The target is the transcriptional repressor SdpR from Planctomycetota, or possibly one domain of it: MQDRLDAERCSRMLKAVADPERLKIIQCLFEAPHNVGEVAEILKTEIANVSHHLGVLRNAGLVKDRRKGRHIVYSLNKSLFEESSDASVLNLGCCRLDFGQASPEG

The starting binder is a nanobody: DVQLVESGGGLVQPGGSLRLSCAYSGSIGSSYIIDWYRQAPGKERELVAGIASSRFTPADSTNYADSVKGRFTISRDSAKNTVYLQMNSLKPEDTAVYYCNADDFRGMYEYEYWGQGTQVTVSS

The predicted pose of the binder on its target:
């Protein structure tokens, strides 16, 4: 079987994005990497809720974390996500999810 | 490219004060983290203090290593593209090269920069 599709991996990633809160978190991370407190403040929700959802996204391979100073900074996995002036995209190989263009602050 | 230039180091007596500056040149984004690290001879580099700024949250977030809390204050002046480290009640243990480190966030991407360091020596 060609591994081009990798249906199990794609399914796990698609299941992880299929949640309103996780989609909002992904949109935040397109705007900038964040620690959990920043995301909670932006989304006006509890830190524990955001931490749970970041864990689901991390376990699916959609986000990465790293330590910066005393904080853990979360960012989108650059091997899967791409951002340009025209598009914000999750590329799973089998399919592409277009998150649209960045909202201008104006 | 962004460049970080530390200044304000020098020789000071115990109990004295210094203010370090980290000036960043070039275009840095509206969301970033700037940290001060220090490295004493024969020791590993350690975090001293950090400041995070984001256009998505109303206030800067600051943090400090336990060894400097109450003595050091990190602040920024965005008009001058500078982050400061005010160091009061200095001790010989604070002797180190102090480095400025920045993560500049541009959309989902991040870019890391280091300064060259400035020497702080606390000695009687």
């Amino acid at each position: 079987m060609q591994d081009r599709l990798d249906a199990e991996r794609c399914s796990r990633m698609l299941k992880a994005v299929a949640d309103p809160e996780r989609l909002k978190i992904i949109q935040c991370l397109f705007e900038a990497p964040h620690n959990v407190g920043e995301v909670a403040e932006i989304l006006k929700t509890e830190i524990a809720n955001v931490s749970h959802h970041l864990g689901v996204l991390r376990n699916a391979g959609l986000v990465k974390d790293r330590r910066k100073g005393r904080h853990i900074v979360y960012s989108l996995n650059k091997s899967l996500f791409e951002e340009s002036s025209d598009a914000s995209v999750l590329n799973l190989g089998c399919c592409r999810l277009d998150f649209g263009q960045a909202s201008p602050e104006g | 490219d962004v460049q970080l230039v530390e200044s304000g180091g020098g020789l000071v007596q115990p109990g004295g004060s210094l203010r370090l500056s980290c000036a960043y040149s070039g275009s840095i984004g509206s969301s970033y983290i700037i940290d001060w690290y220090r490295q004493a001879p024969g020791k590993e580099r350690e975090l001293v203090a950090g400041i995070a700024s984001s256009r998505f949250t109303p206030a800067d977030s600051t943090n400090y290593a336990d060894s400097v809390k109450g003595r050091f204050t990190i602040s920024r002046d965005s008009a001058k593209n500078t982050v400061y480290l005010q160091m009061n009640s200095l001790k010989p243990e604070d002797t180190a090269v102090y480095y400025c480190n920045a993560d500049d966030f541009r959309g989902m991407y991040e870019y890391e920069y280091w300064g060259q360091g400035t020497q702080v020596t606390v000695s009687s």

The site on SdpR includes helical residues around Phe30 and Glu38, the loop between them, the basic residues Arg66, Lys68 and Arg70, and a stretch from Leu76 to Glu83. The nanobody meets it with its three binding loops, CDR1, CDR2 and CDR3, and part of its framework. All substitutions are in the nanobody, which is numbered sequentially rather than by an antibody scheme. Binding was never measured, and every structure and effect described here is a computer prediction.

The first design changes methionine 108 to leucine, in CDR3, and the predicted effect is strongly negative. Met108 rests against the target's Phe30, Leu76, Lys78, Phe81, Glu82 and Glu83, while backbone hydrogen bonds tie it to Phe30 and Glu83. With leucine, the nanobody cannot be placed reliably. Both side chains are hydrophobic, but methionine is unbranched and flexible, which may let it fit where leucine cannot.

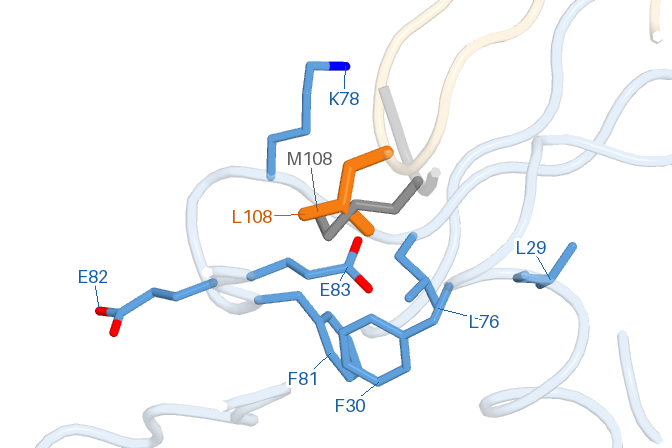
Methionine 108 to leucine, with the old side chain in gray, the new one in orange, and target residues including Phe30, Leu76 and Phe81 in blue. Throughout, dashed lines are the polar contacts of just the one model drawn; the description keeps to bonds found in a majority of the models.

Changing methionine 108 to glutamine is predicted to diminish binding sharply, and the position of the nanobody is again uncertain. Glutamine has a similar reach but ends in a polar amide, probably a poor partner for the target's Phe30, Leu76 and Phe81. The position seems to need both the shape and the nonpolar character of methionine.

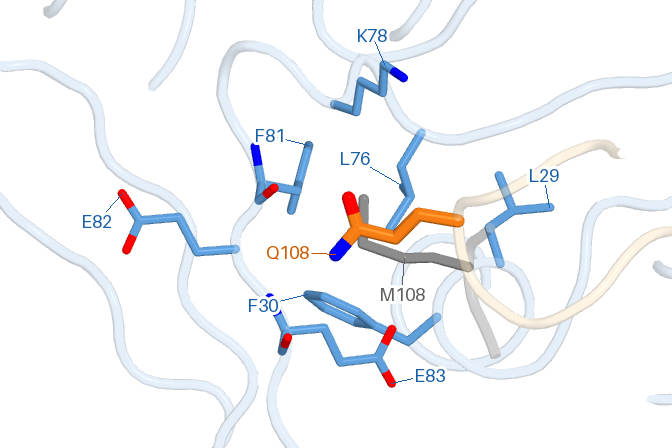
Methionine 108 to glutamine, beside the target's Phe30, Leu76 and Phe81.

One residue earlier in CDR3, glycine 107 to isoleucine has a large negative predicted effect. Gly107 only grazes the target, at Phe30 through Pro33 and at Glu83, and the variant yields no dependable complex. Glycine needs little room and allows backbone angles that other residues resist, so a branched side chain could crowd the site or distort the loop.

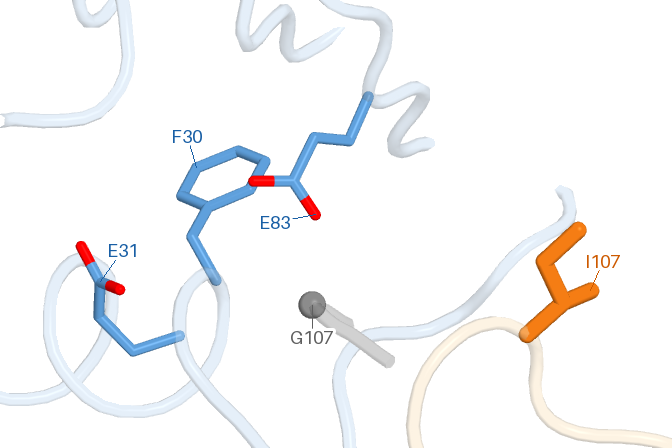
Glycine 107 to isoleucine, overlaid on the earlier design's pose, with the target's Phe30, Glu31 and Glu83.

Aspartate 103 to glutamate, also in CDR3, leaves predicted binding essentially unchanged. Asp103 forms salt bridges with the target's Arg66 and Lys68. The longer glutamate keeps the bridge to Arg66 and still lies against Lys68, though without bridging to it. Preserving the negative charge may be enough here. With no gain, the aspartate stays.

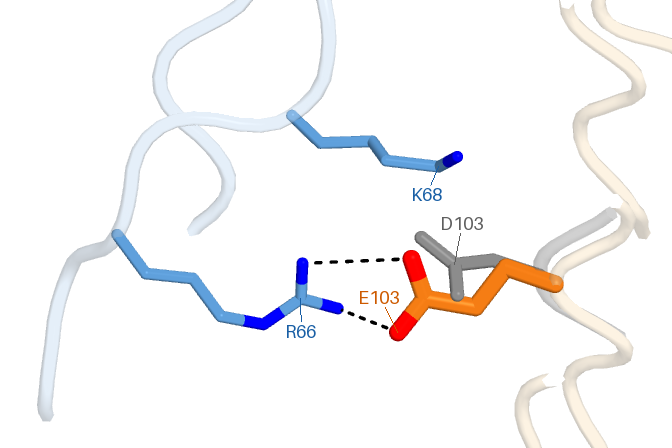
Aspartate 103 to glutamate, with the target's Arg66 and Lys68.

In CDR2, threonine 57 to aspartate is predicted to diminish binding greatly. Thr57 leans on the target's Glu38 and Glu41, along a helix. No reliable arrangement emerges for the variant, but a likely cause is repulsion between the new carboxylate and those glutamates.

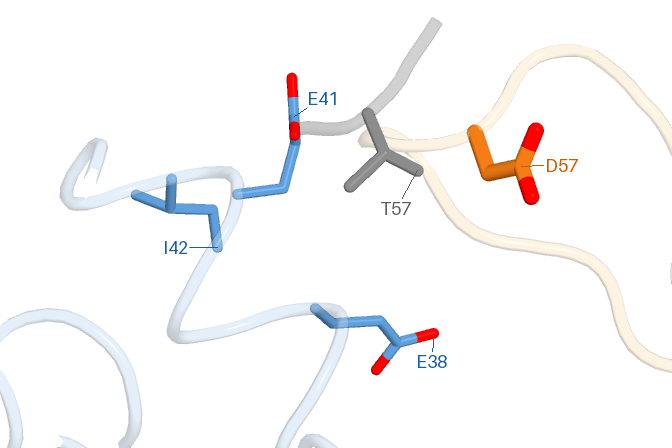
Threonine 57 to aspartate, near the target's Glu38, Glu41 and Ile42.

The next design combines phenylalanine 56 to leucine, in CDR2, with methionine 108 to leucine. The predicted effect is negative, though milder than for Leu108 alone. Leu56 keeps the phenylalanine's contacts with the target's Glu31 and Ile42 but not with His34, and the neighboring Thr57 now reaches Ile42. Leu108 touches the same residues as methionine but loses the backbone hydrogen bonds. Also gone are the salt bridge from the nanobody's Arg55 to Glu31 and the hydrogen bonds from its Tyr64 to Arg70 and its Tyr109 to Glu83. Given the earlier result, Leu108 is the likelier liability.

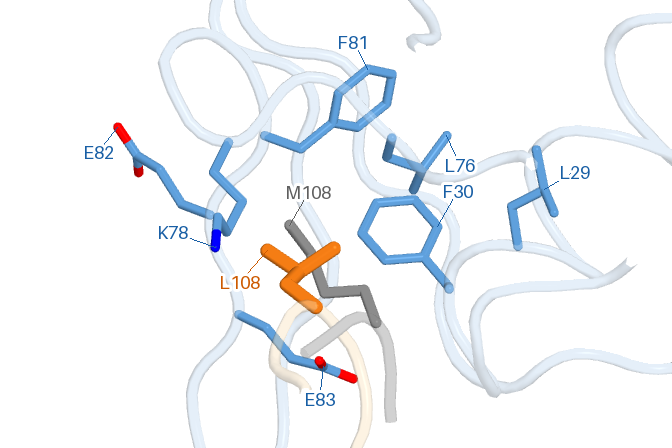
Methionine 108 to leucine in the paired design, with the target's Phe30, Leu76, Phe81 and Glu83.

In CDR1, serine 31 to threonine and isoleucine 33 to leucine together have a strongly negative predicted effect. Ser31 skims the target's Ala32, and Ile33 lies against the target's Lys68. Both substitutions are conservative, yet the modelled complex becomes unreliable. The contacts do not explain so large a loss, and it cannot be assigned to either change.

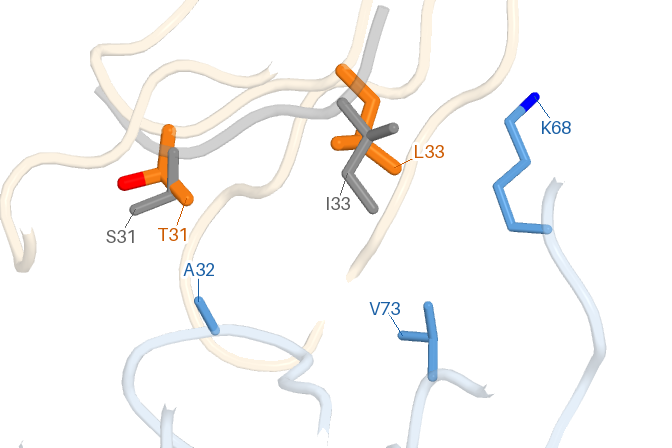
Isoleucine 33 to leucine and serine 31 to threonine, with the target's Ala32, Lys68 and Val73.

Threonine 57 to phenylalanine is predicted to diminish binding. The ring keeps the contacts with the target's Glu38 and Glu41 and extends to Ile42, so nothing in the contacts accounts for the decline. A large, rigid aromatic group may sit awkwardly on this helix.

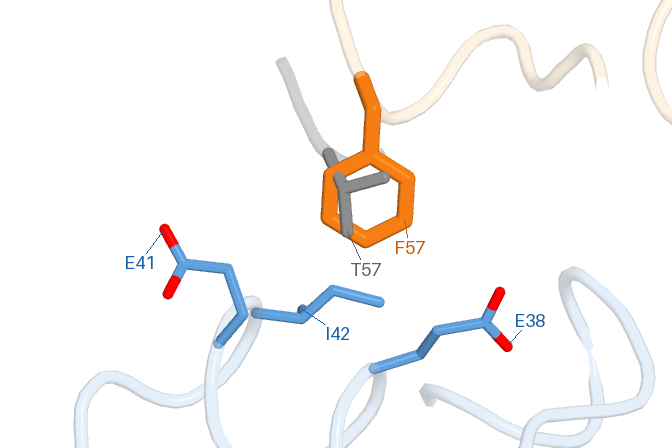
Threonine 57 to phenylalanine, against the target's Glu38, Glu41 and Ile42.

Glutamate 110 to threonine, in CDR3, is predicted to boost binding. Glu110 rests on the target's Pro33 and forms a salt bridge with the target's Arg66, whereas the shorter, neutral threonine makes only glancing contact with either. Lost contacts do not explain a gain. One possibility is that Arg66, already paired with the nanobody's Asp103, has little use for another acid. This becomes the best design so far, and Thr110 is carried forward.

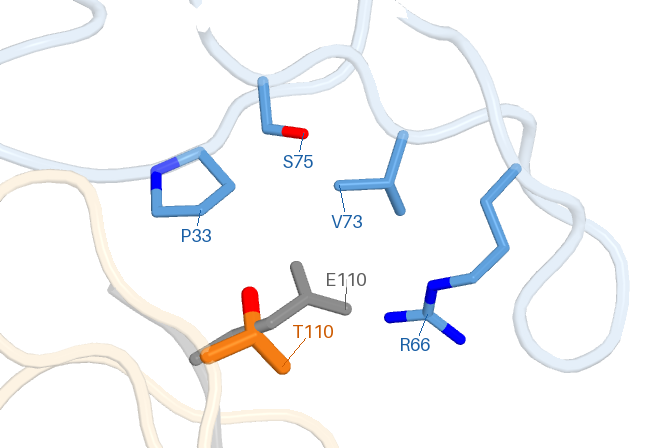
Glutamate 110 to threonine, with the target's Pro33, Arg66 and Val73.

On that background, serine 54 to alanine in CDR2 is paired with phenylalanine 105 to isoleucine in CDR3. The predicted effect is strongly negative. Ser54 lightly brushes the target's His34 and Glu38, and Phe105 lies on the target's Pro33. The variant has no trustworthy placement. Aromatic rings stack well on proline, so losing the ring may be costly, but the missing serine hydroxyl could also contribute.

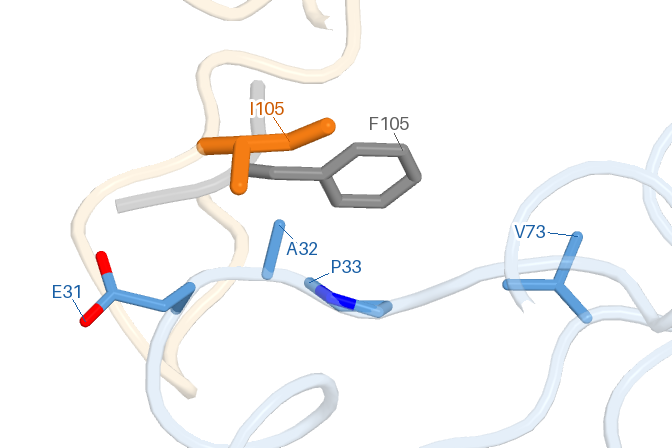
Phenylalanine 105 to isoleucine, near the target's Ala32, Pro33 and Val73.

For alanine 52 to phenylalanine, in CDR2, the predicted effect is negative. Ala52 has no consistent contact with SdpR, while the new ring reaches the target's His34, Asn35, Glu38 and His71. The nanobody's Ile33 also gains contact with His71, but its Tyr109 no longer rests against Glu83. The ring may be wedging into a largely polar spot and shifting the nanobody, so that a broader interface fits less well.

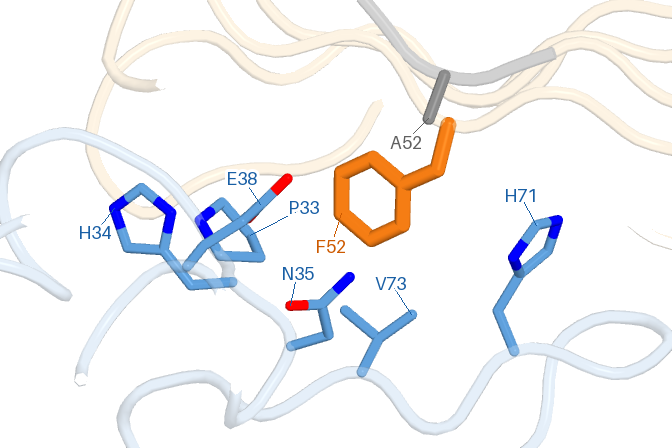
Alanine 52 to phenylalanine, among the target's His34, Asn35, Glu38 and His71.

Asparagine 101 to arginine with phenylalanine 105 to leucine, both in CDR3, is predicted to diminish binding severely. Asn101 forms a hydrogen bond with the target's Lys68, and an arginine would bring a like charge to that lysine. Leucine, meanwhile, removes the ring from the target's Pro33. Either could be responsible, and the variant's position is too uncertain to tell.

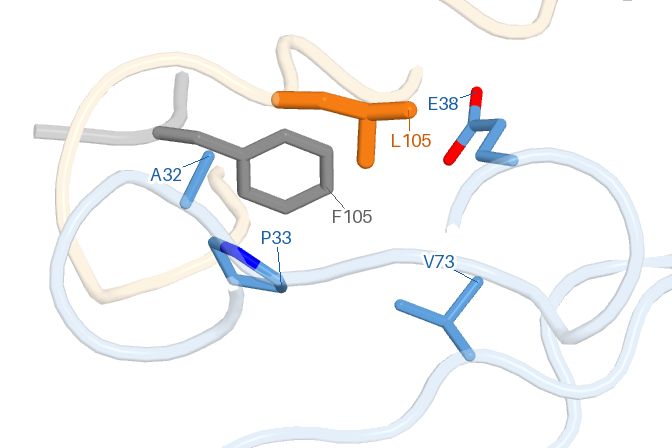
Phenylalanine 105 to leucine, with the target's Ala32, Pro33 and Val73.

Methionine 108 to leucine returns, now alongside the retained Thr110, and its predicted effect is strongly negative. Leucine touches the same target residues as methionine, but the backbone hydrogen bonds to Phe30 and Glu83 disappear, and the nanobody's Tyr109 loses its hold on Glu83. New contacts, from its Ile33 to His71, its Phe105 to Val73 and its Gly107 backbone to Glu31, do not compensate. The branched side chain appears to seat CDR3 differently.

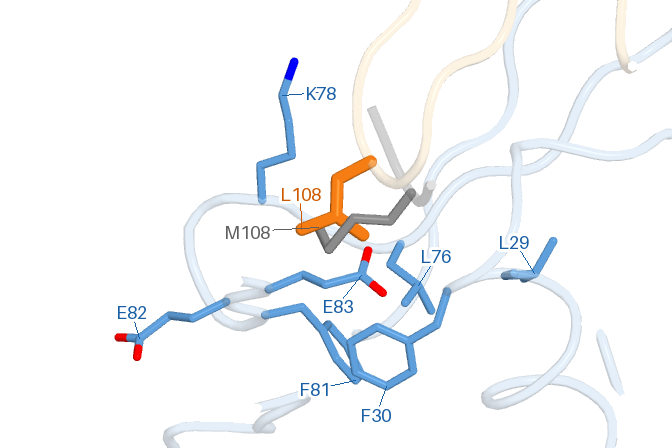
Methionine 108 to leucine, with the target's Phe30, Lys78, Phe81 and Glu83.

Phenylalanine 56 to leucine and threonine 57 to leucine, made together in CDR2, have a positive predicted effect. Leu56 gives up the target's His34 but stays against Glu31 and Ile42, and Leu57 adds Ile42 to its contacts with Glu38 and Glu41. The nanobody's Ser54 now forms a hydrogen bond with His34, and its Phe105 gains contact with Ala32. Medium-sized aliphatic side chains may cover Ile42 more comfortably than rings, though neither substitution can be credited alone. Both join Thr110 in the best design so far.

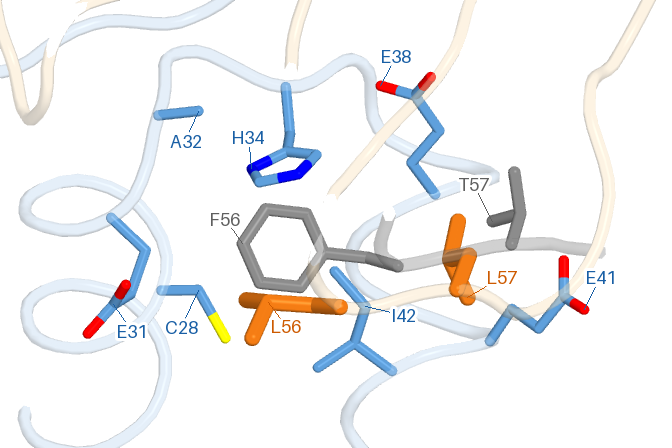
Phenylalanine 56 to leucine and threonine 57 to leucine, with the target's Glu31, His34, Glu38, Glu41 and Ile42.

In CDR3, glycine 107 to alanine plus tyrosine 109 to glycine is predicted to diminish binding steeply. Tyr109 lies against the target's Lys78 and Glu83 and forms a hydrogen bond with the Glu83 backbone. Glycine strips away that side chain, while alanine adds a methyl group at the possibly cramped position 107. The resulting complex is poorly defined, and either change could be the cause.

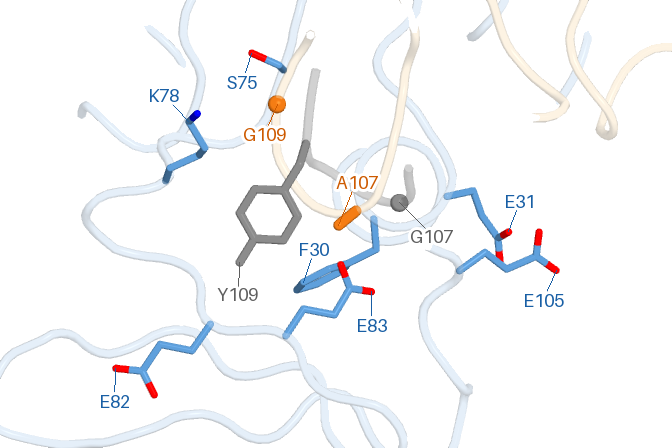
Glycine 107 to alanine and tyrosine 109 to glycine, near the target's Phe30, Lys78 and Glu83.

The predicted effect of aspartate 103 to asparagine is large and negative. The amide is similar in size but uncharged, so the salt bridges with the target's Arg66 and Lys68 give way to a hydrogen bond with Arg66. The nanobody's Asn101 also loses its bond to Lys68. Since glutamate is tolerated here, charge appears to matter more than length.

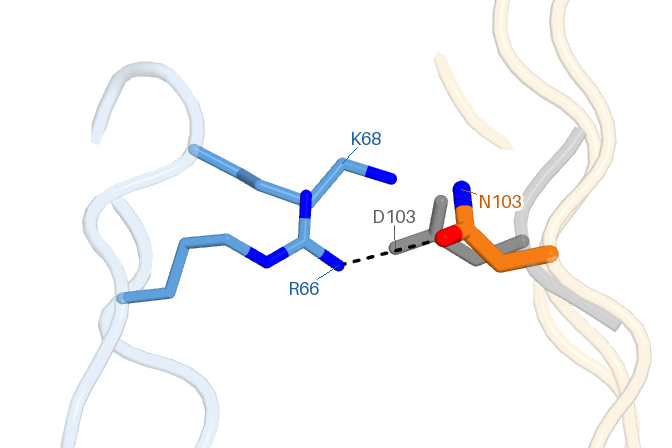
Aspartate 103 to asparagine, with the target's Arg66 and Lys68.

Phenylalanine 105 to tryptophan is predicted to diminish binding substantially. Both rings lie against the target's Ala32 and Pro33, so the contacts leave the loss unexplained. Being aromatic is evidently not enough, and the larger indole may fit this loop poorly.

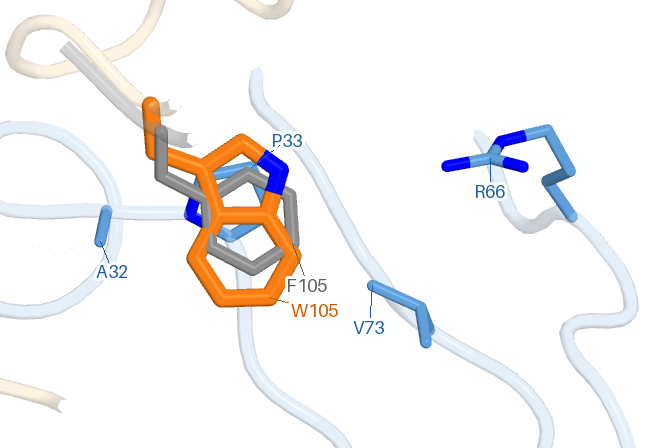
Phenylalanine 105 to tryptophan, with the target's Ala32, Pro33, Arg66 and Val73.

Serine 31 to threonine, combined with glycine 107 to arginine, has a strongly negative predicted effect. Thr31 makes firmer contact with the target's Ala32, and Arg107 forms salt bridges with the target's Glu31 and Glu83 and a hydrogen bond with the Phe30 backbone. However, the nanobody's Met108 loses its backbone bond to Phe30, its Phe105 leaves Ala32, and its framework Asp66 loses a salt bridge with Arg70. Displacement of CDR3 would fit the other results at position 107, although Thr31 may share the blame.

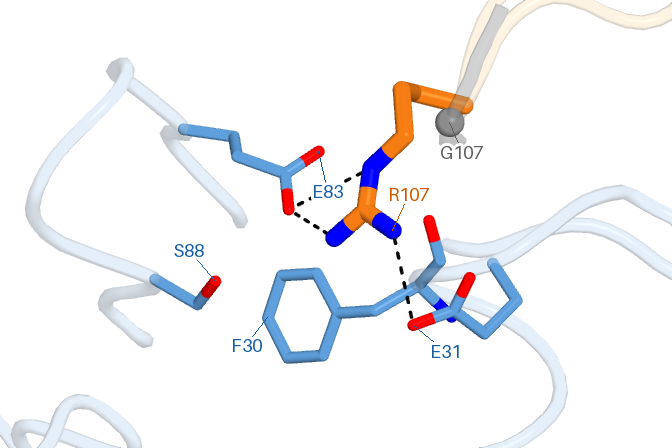
Glycine 107 to arginine, with the target's Phe30, Glu31 and Glu83.

The best design overall carries Leu56, Leu57 and Thr110. Its interface is modelled with confidence, and it is predicted to bind far better than the starting nanobody: DVQLVESGGGLVQPGGSLRLSCAYSGSIGSSYIIDWYRQAPGKERELVAGIASSRLLPADSTNYADSVKGRFTISRDSAKNTVYLQMNSLKPEDTAVYYCNADDFRGMYTYEYWGQGTQVTVSS

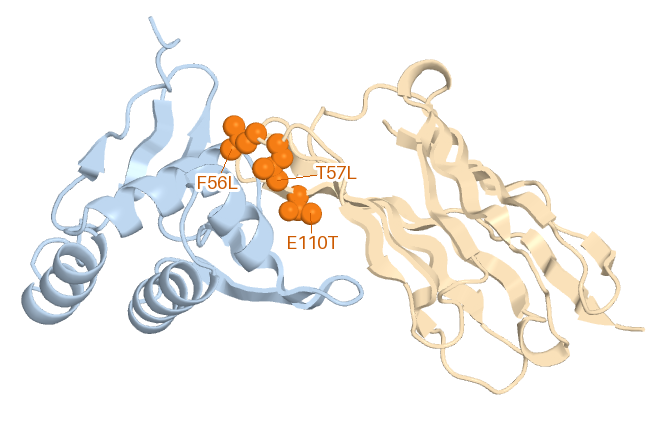
The final complex, with SdpR in pale blue, the nanobody in pale orange, and side chains that differ from the start as orange spheres.

Against SdpR, the predictions favor a CDR3 built around methionine at 108, lying against the target's Phe30, Leu76 and Phe81 with its backbone bonds intact. They favor glycine at 107, an acid at 103 facing the target's Arg66 and Lys68, phenylalanine at 105 on the target's Pro33, and threonine over glutamate at 110. In CDR2, they favor leucines together at 56 and 57, covering the target's Ile42. The nanobody's Ile33, Asn101 and Tyr109 also remain at the interface, though none was changed alone. Its Asp35, Arg55 and Asp66 supply salt bridges to the target's Lys68, Glu31 and Arg70, respectively, and were not varied.

The predictions disfavor leucine or glutamine at 108, a side chain at 107, a neutral amide at 103, tryptophan at 105, phenylalanine at 52 or 57, and an acid at 57 beside the target's glutamates. Added contacts are no guarantee of better predicted binding, particularly when they cost CDR3 its hold on the target's Phe30 and Glu83.